Side-chain changes in a nanobody against a bacterial DUF4258 domain-containing protein

A helical lysine, with glutamates on one side and a leucine and a serine on the other, marked the binding site on the target, a bacterial DUF4258 domain-containing protein. The binder was a nanobody (VHH) of 114 residues. All structures and binding effects described here were predicted by computation, and none was measured.

Target sequence: MPILERIRYAVREQDYRISAHANEEMSEDYLTSEDVEKILLSGQIKKRFSRDPRGTRYEIAGKSTDGRRANVVCRFLPSQVLSIITAFVEEKDRE

Starting nanobody sequence: QVQLQESGGGLVQAGGSLRLSCAASGSISTFDYAGWYRQAPGKQREFVAISLIRRTTYAGSVKGRFTISRDNAKNTVYLQMNSLEPEDTAVYYCNVNVEGVEYWGQGTQVTVSA

Predicted starting complex, target first:
């Protein structure tokens, strides 16, 4: 299964967790869990960080519900749950 | 290829109701998400409502007055719009995602007179 499809499957099954750090970053940019889901369901892999000893991190670029360009960084935990590490709006769309 | 057909727009007096429909053809998969956006003259398109897998959310200006729903058997999403105000006047666009591909409707005009 391609990794993006695996990520989207986790969203469809609601098998993901939003970290405390991600919640703080999301609050600063007025992003909700619904925005995270939309970004993951509609977005594309922008970056992979394959050398992280805790597992590969994926940066997914997509759009929030209100149309701002935004990114979600996520990683699969050993439990196979998708962890949302952070989410943020691209600088040019913060206004 | 998925095509969207919006319907249900029109002219209504303030306080009235309309129900918008957006039917998808050419697709056999259910929507990953489906939503409604609107654009008033001279303004940018703005979010109205979205139905995700297990959640719905609304713009603050329509919460409590508008209800999004869907009928997955008909591949159709609805927007029930109650207590309409002149500020709700806009072209309403359906937006859906099917298996990672985003589609937009052509728009339907809603006009709310005082």
């Amino acid at each position: 299964m391609p990794i993006l499809e695996r990520i989207r499957y986790a969203v469809r099954e609601q098998d993901y967790r939003i970290s405390a750090h991600a919640n703080e970053e999301m609050s600063e940019d007025y992003l909700t869990s619904e925005d995270v889901e939309k970004i993951l369901l509609s977005g594309q892999i922008k970056k992979r960080f394959s050398r992280d000893p805790r597992g590969t991190r994926y940066e997914i670029a997509g759009k929030s519900t209100d149309g701002r360009r935004a990114n979600v960084v996520c990683r699969f935990l050993p439990s196979q749950v998708l962890s949302i590490i952070t989410a943020f709006v691209e600088e040019k769309d913060r206004e | 290829q998925v095509q969207l057909q919006e319907s249900g727009g029109g002219l209504v007096q303030a306080g009235g109701s309309l129900r918008l429909s957006c039917a998808a053809s050419g697709s056999i998969s259910t929507f990953d998400y489906a939503g409604w956006y609107r654009q008033a003259p001279g303004k940018q398109r703005e979010f109205v409502a979205i139905s995700l897998i297990r959640r719905t959310t609304y713009a603050g200006s329509v919460k409590g007055r508008f209800t999004i729903s869907r009928d997955n058997a008909k591949n159709t999403v609805y927007l029930q719009m109650n207590s309409l105000e002149p500020e709700d006047t806009a072209v309403y666009y359906c937006n859906v995602n099917v298996e990672g591909v985003e589609y937009w409707g052509q728009g339907t005009q809603v006009t709310v007179s005082a």

Residues are numbered sequentially along each chain, not by an antibody scheme. In the starting model, the binder's CDR1 (Asp32, Tyr33) met Arg12, Lys38, Leu41 and Ser42 of the target. CDR2 lay along the target's Glu34, Glu37 and Lys38 and reached Arg12 and Gln14, while framework residues Tyr37 and Phe47 met the target's Thr65 loop. Every change was made in the binder and compared with the working design, the best one up to that point.

1. Y33S, in CDR1, gave a large predicted loss. The binder's Tyr33 had packed against Lys38, Leu41 and Ser42 of the target, and with serine no reliable pose was found. Serine keeps a hydroxyl but lacks the ring, so it probably could not cover the leucine and the hydrocarbon stem of the lysine.

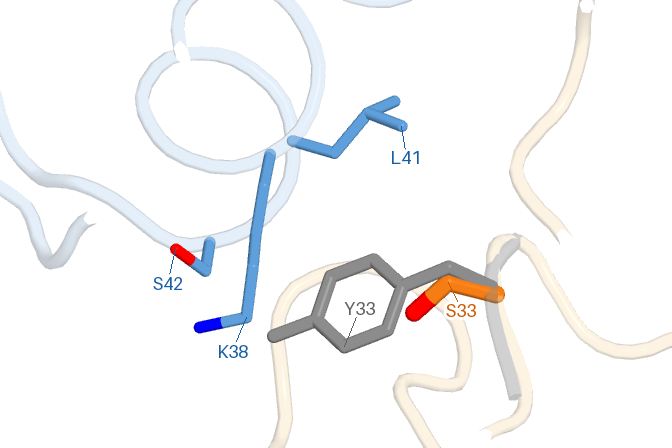
Y33S laid onto the earlier pose near target Lys38, Leu41 and Ser42, with the old side chain gray, the new one orange and target residues blue. Only one of the repeated predictions is pictured each time, with dashes for its possible hydrogen bonds; only those that persist from model to model count as bonds in the text.

2. For R55M, in CDR2, the predicted effect was strongly negative. Arg55 had formed salt bridges with the target's Glu34 and Glu37 and a hydrogen bond to its Ser33, whereas the methionine variant had no dependable placement. Methionine is long and flexible but donates no side-chain hydrogen bond, which may make it a poor partner for this acidic patch.

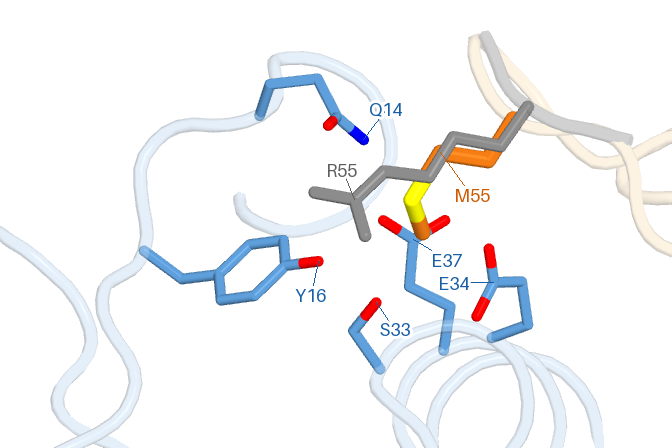
R55M with target Ser33, Glu34 and Glu37.

3. With L52R, also in CDR2, the nanobody was predicted to bind much more weakly. Leu52 had rested against the target's Glu34 and Glu37, and the variant could not be docked with confidence. Those acids might seem to invite an arginine, but the target's Lys38 is also close, and the position probably suits a compact nonpolar group better than a long, charged one.

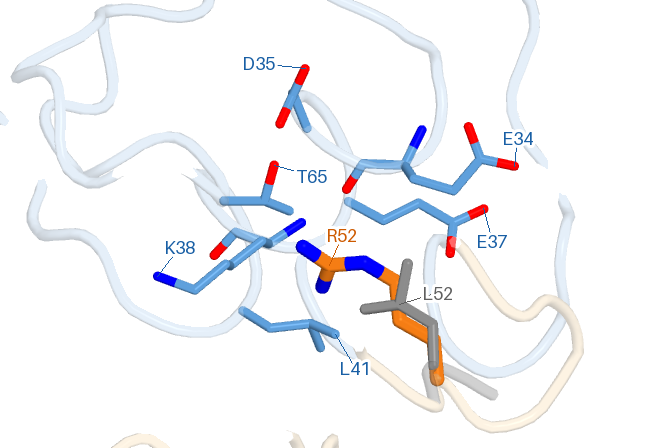
L52R laid onto the earlier pose near target Glu34, Glu37 and Lys38.

4. Y33Q produced a large predicted loss. No trustworthy pose remained to replace the packing of Tyr33 on the target's Lys38, Leu41 and Ser42. Glutamine reaches further than serine, but its flexible chain and polar amide were presumably no substitute for a flat aromatic face.

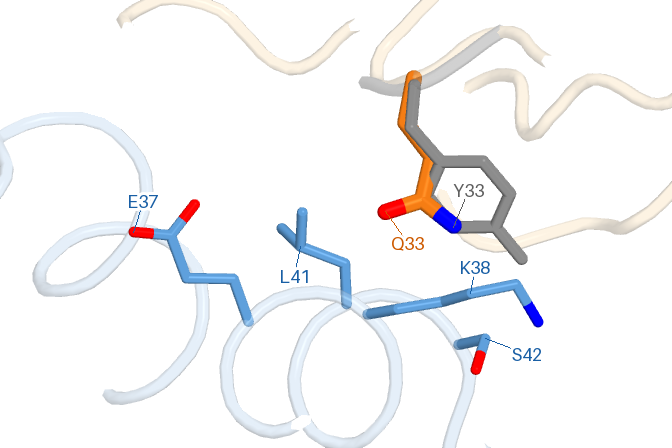
Y33Q laid onto the earlier pose near target Lys38, Leu41 and Ser42.

5. The predicted effect of Y33W was strongly negative. Tryptophan kept an aromatic ring at the position facing the target's Lys38, Leu41 and Ser42, yet the model gave no convincing complex. Aromatic character alone was therefore not enough, and the size, shape or hydroxyl of tyrosine may matter as well.

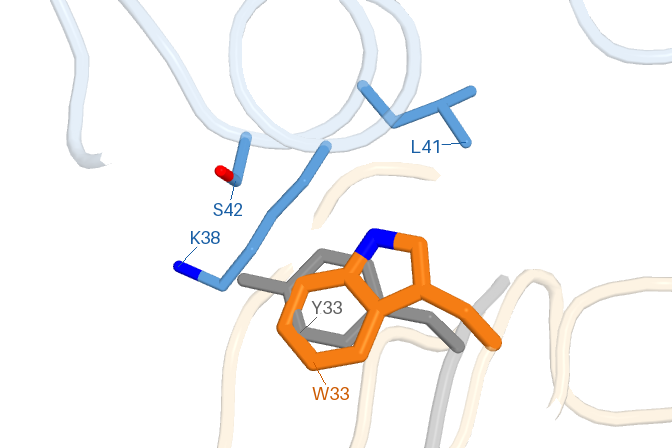
Y33W with target Lys38, Leu41 and Ser42.

6. D32E+R54T+T57N, spanning CDR1 and CDR2, was predicted to bind far more weakly. Asp32 had made a salt bridge with the target's Arg12 and touched its Leu41, while Arg54 had packed on target Gln14 and Thr57 on target Glu34. The variant had no reliable pose, and this design alone could not show which change was responsible.

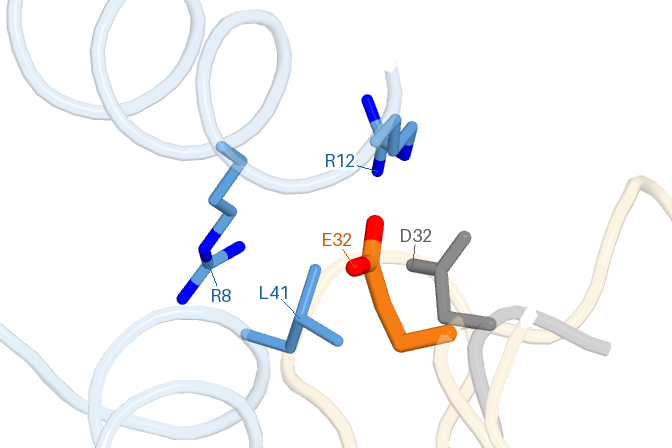
D32E laid onto the earlier pose near target Arg8, Arg12 and Leu41.

7. I53V, in CDR2, gave a predicted gain. Valine packed on the target's Arg12 as isoleucine had, and the neighbouring binder residue Leu52 acquired a contact with target Lys38. Removing one methylene while keeping a branched, nonpolar side chain may have let the loop settle closer to the helix. This variant became the working design.

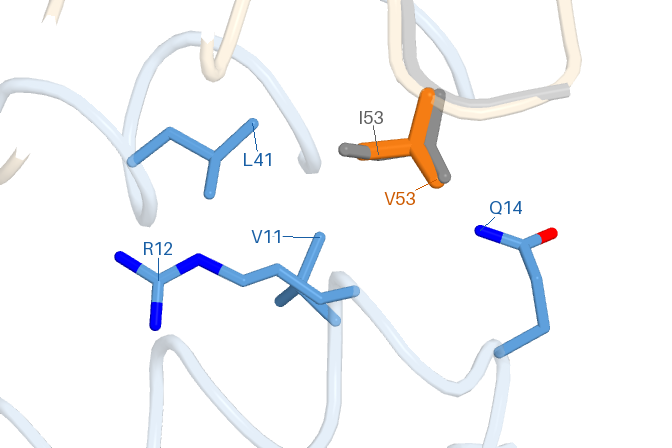
I53V with target Val11, Arg12, Gln14 and Leu41.

8. Y33G+I50P+L52Y led to a large predicted loss. All the replaced residues had touched the target's Lys38, with Ile50 also meeting its Thr65 and Leu52 its Glu34, and the variant could not be placed with confidence. Losing Tyr33 could have sufficed, judging by the earlier designs, although proline may also have distorted the strand and the new tyrosine may have crowded the helix.

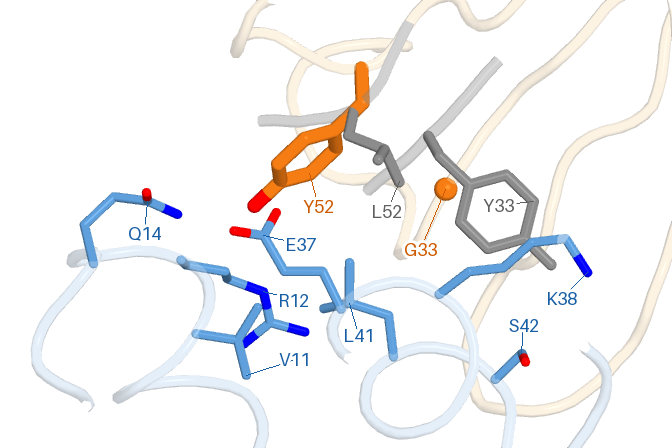
L52Y and Y33G laid onto the earlier pose near target Glu37, Lys38, Leu41 and Ser42.

9. With R55N, the predicted effect was negative. Asparagine still packed on the target's Glu34 and formed a hydrogen bond to its Glu37, but the salt bridges and the bond to target Ser33 were gone. A neutral polar group thus preserved a pose, though with the rest of the loop unchanged it apparently did not make up for the arginine.

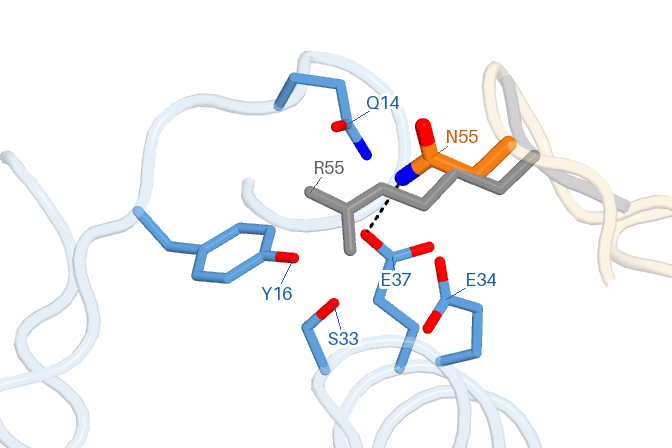
R55N with target Ser33, Glu34 and Glu37.

10. The R55H variant was predicted to bind more weakly. Histidine kept the packing on target Glu34 and hydrogen-bonded to target Gln14, but it made none of the arginine's polar contacts, and the binder's Leu52 lost touch with target Lys38. The ring may have engaged the acidic patch poorly while also shifting the loop.

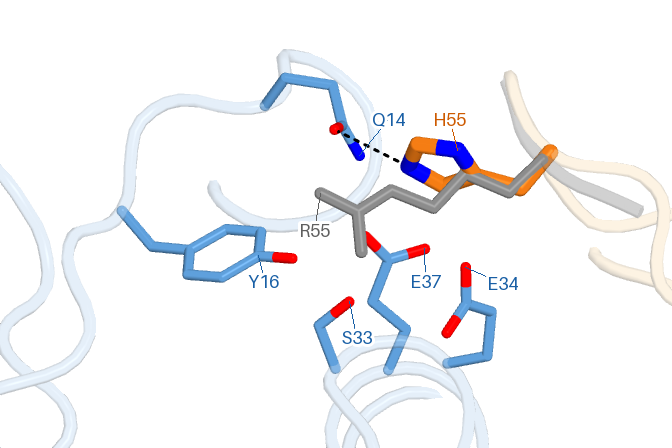
R55H with target Gln14, Ser33, Glu34 and Glu37.

11. R54T on its own caused a large predicted loss. Arg54 had only packed against the target's Gln14, yet the threonine variant gave no dependable complex. That modest contact does not explain the size of the effect, and a role in loop shape or in charge near target Glu37 is only a possibility. This change could by itself have accounted for the result of design 6.

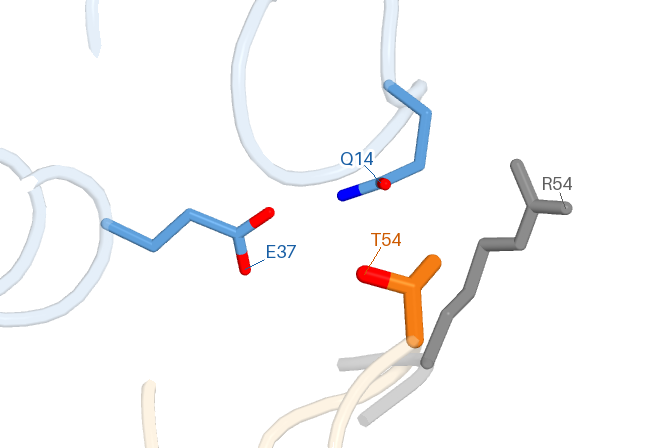
R54T laid onto the earlier pose near target Gln14 and Glu37.

12. E99V, in CDR3, left predicted binding essentially unchanged. Glutamate and valine alike only grazed the target's Arg8 and Arg12. The acid had formed no steady salt bridge with either, which probably explains why its charge was dispensable. The change was not kept.

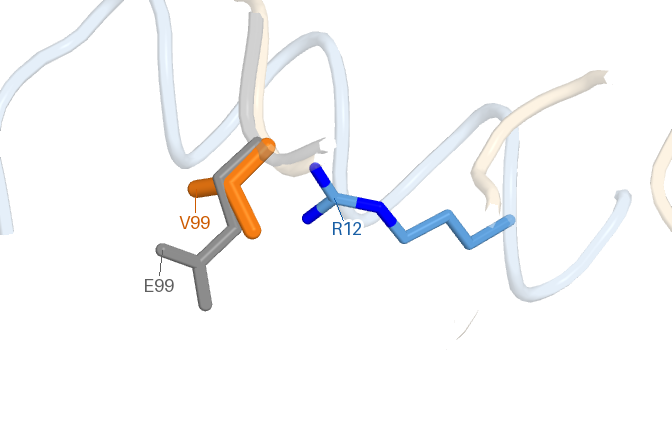
E99V with target Arg12.

13. L52I+R55S+T57V, all in CDR2, gave a large predicted gain. Leu52 had packed on the target's Glu34 and Lys38, and Ile52 extended this to its Glu37 and Leu41. Ser55 gave up the arginine's salt bridges but hydrogen-bonded to target Glu34, on which Val57 packed as threonine had. The binder's Val53 also gained contacts with target Gln14 and Glu37. Closer packing by a more compact loop may have outweighed the lost charge pairs, although no single change could be credited. All were carried into the working design.

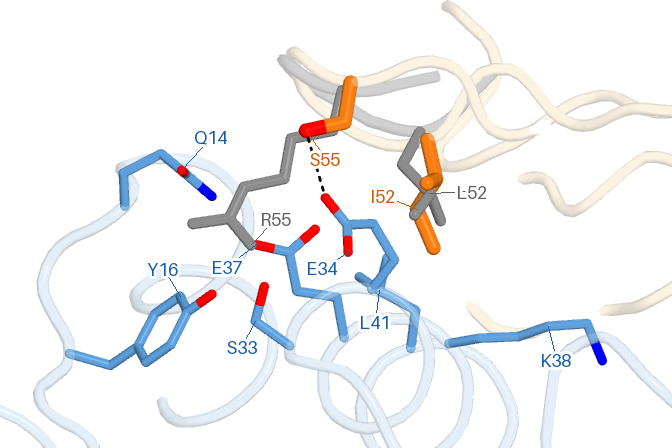
L52I and R55S with target Glu34, Glu37, Lys38 and Leu41.

14. For Y33H+I50V+E99Y, the predicted effect was strongly negative. Tyr33 had covered the target's Lys38, Leu41 and Ser42, Ile50 had spanned its Lys38 and Thr65, and Glu99 had been peripheral. No credible pose was obtained. The smaller, more polar ring at position 33 was a likely contributor given the earlier replacements there, but the changes were not separated.

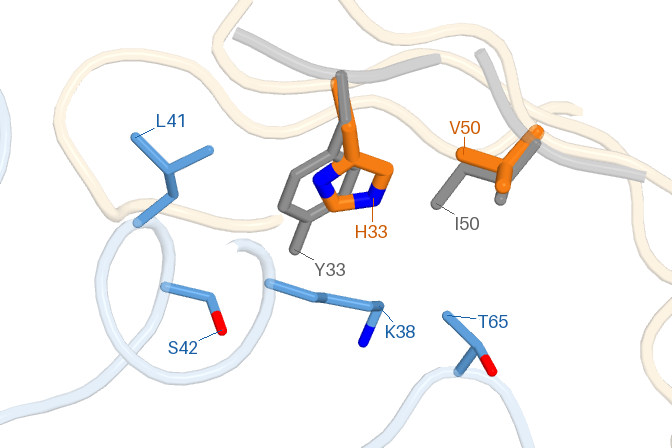
Y33H and I50V laid onto the earlier pose near target Lys38, Leu41, Ser42 and Thr65.

15. I52Y was predicted to bind much more weakly. Ile52 had fitted among the target's Glu34, Glu37, Lys38 and Leu41, and with tyrosine the complex could not be modelled reliably. Together with L52R, this suggested a space that accepts a branched aliphatic side chain but has little room for anything longer or bulkier.

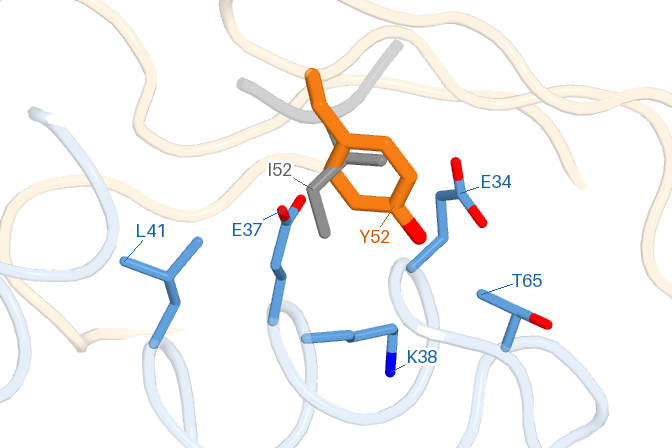
I52Y laid onto the earlier pose near target Glu34, Glu37, Lys38 and Leu41.

16. D32Q+E99S+G100K resulted in a large predicted loss. Asp32 had paired with the target's Arg12, while Glu99 and Gly100 of CDR3 had only brushed the surface, the glycine near target Arg8, Leu41 and Ser42. The variant had no trustworthy placement. Removing acids and adding a lysine beside the target's arginines may have been electrostatically unfavorable, but the individual contributions remained unknown.

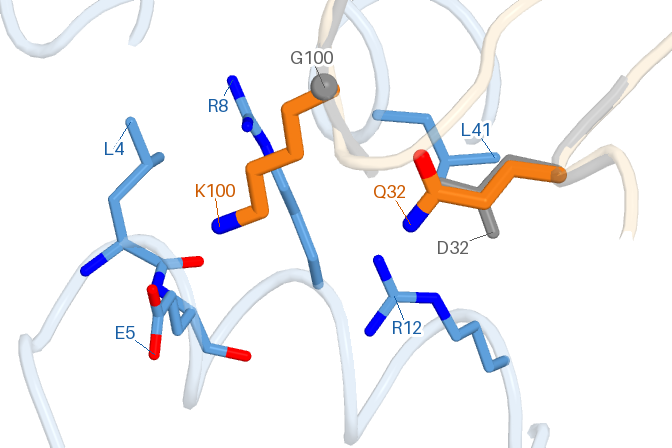
D32Q and G100K laid onto the earlier pose near target Arg8, Arg12 and Leu41.

17. With V101R, in CDR3, the predicted effect was positive. Neither valine nor arginine made a steady contact with the target, so the interface contacts did not explain the gain. An indirect influence on the loop or on overall charge was possible. The change was adopted in the working design.

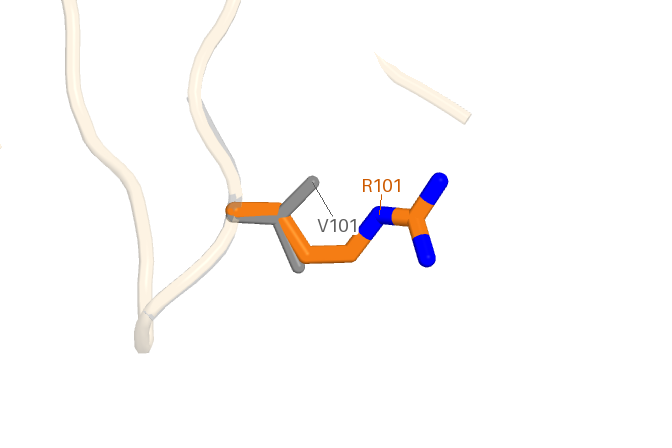
V101R, with no target residue close enough to be drawn.

18. N97L, in CDR3, made no appreciable difference to predicted binding. Leucine packed on the target's Leu41 and Ser42, which asparagine had hardly reached, but the binder's Tyr33 lost its contact with Leu41. The new packing may simply have displaced the old, and the change was not retained.

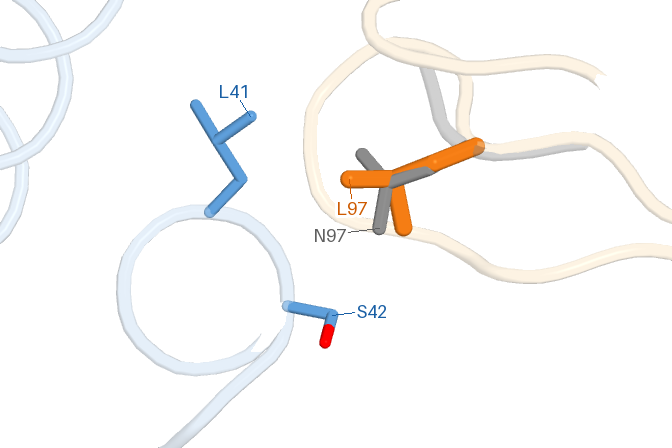
N97L with target Leu41 and Ser42.

The best design overall was design 17, which differed from the starting nanobody by L52I+I53V+R55S+T57V+V101R. It was predicted to bind much more tightly than the start, and its interface was modelled with confidence.

Final nanobody sequence: QVQLQESGGGLVQAGGSLRLSCAASGSISTFDYAGWYRQAPGKQREFVAISIVRSTVYAGSVKGRFTISRDNAKNTVYLQMNSLEPEDTAVYYCNVNVEGREYWGQGTQVTVSA

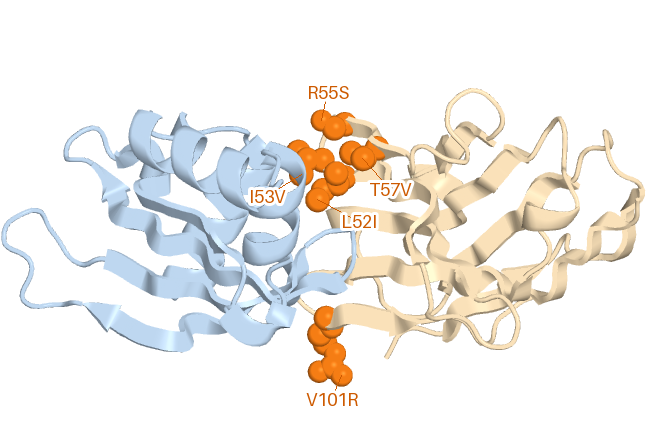
The whole final complex, with the target pale blue, the binder pale orange and the side chains that differ from the start as orange spheres.

For this target, the predictions favored close packing along the helix from Glu34 to Ser42. They favored tyrosine at binder position 33, over the target's Lys38, Leu41 and Ser42, since every design that replaced it had a large predicted loss. In CDR2 they favored compact, branched side chains, with valine at 53 and isoleucine at 52 combined with serine at 55 and valine at 57 against target Glu34. Position 55 appeared to need a hydrogen-bond donor, but a salt bridge was not required in that combination.

The favored interface also kept the binder's Arg54 against target Gln14, Asp32 paired with target Arg12, and Tyr37, Phe47 and Ile50 at target Thr65. Of these, only Arg54 was tested alone, and Tyr37 and Phe47 were never varied. CDR3 made little direct contact, although arginine at 101 was favored for reasons that remained unclear. The predictions argued against replacing Tyr33, placing long or bulky side chains at 52, and introducing threonine at 54 or methionine, asparagine or histidine at 55.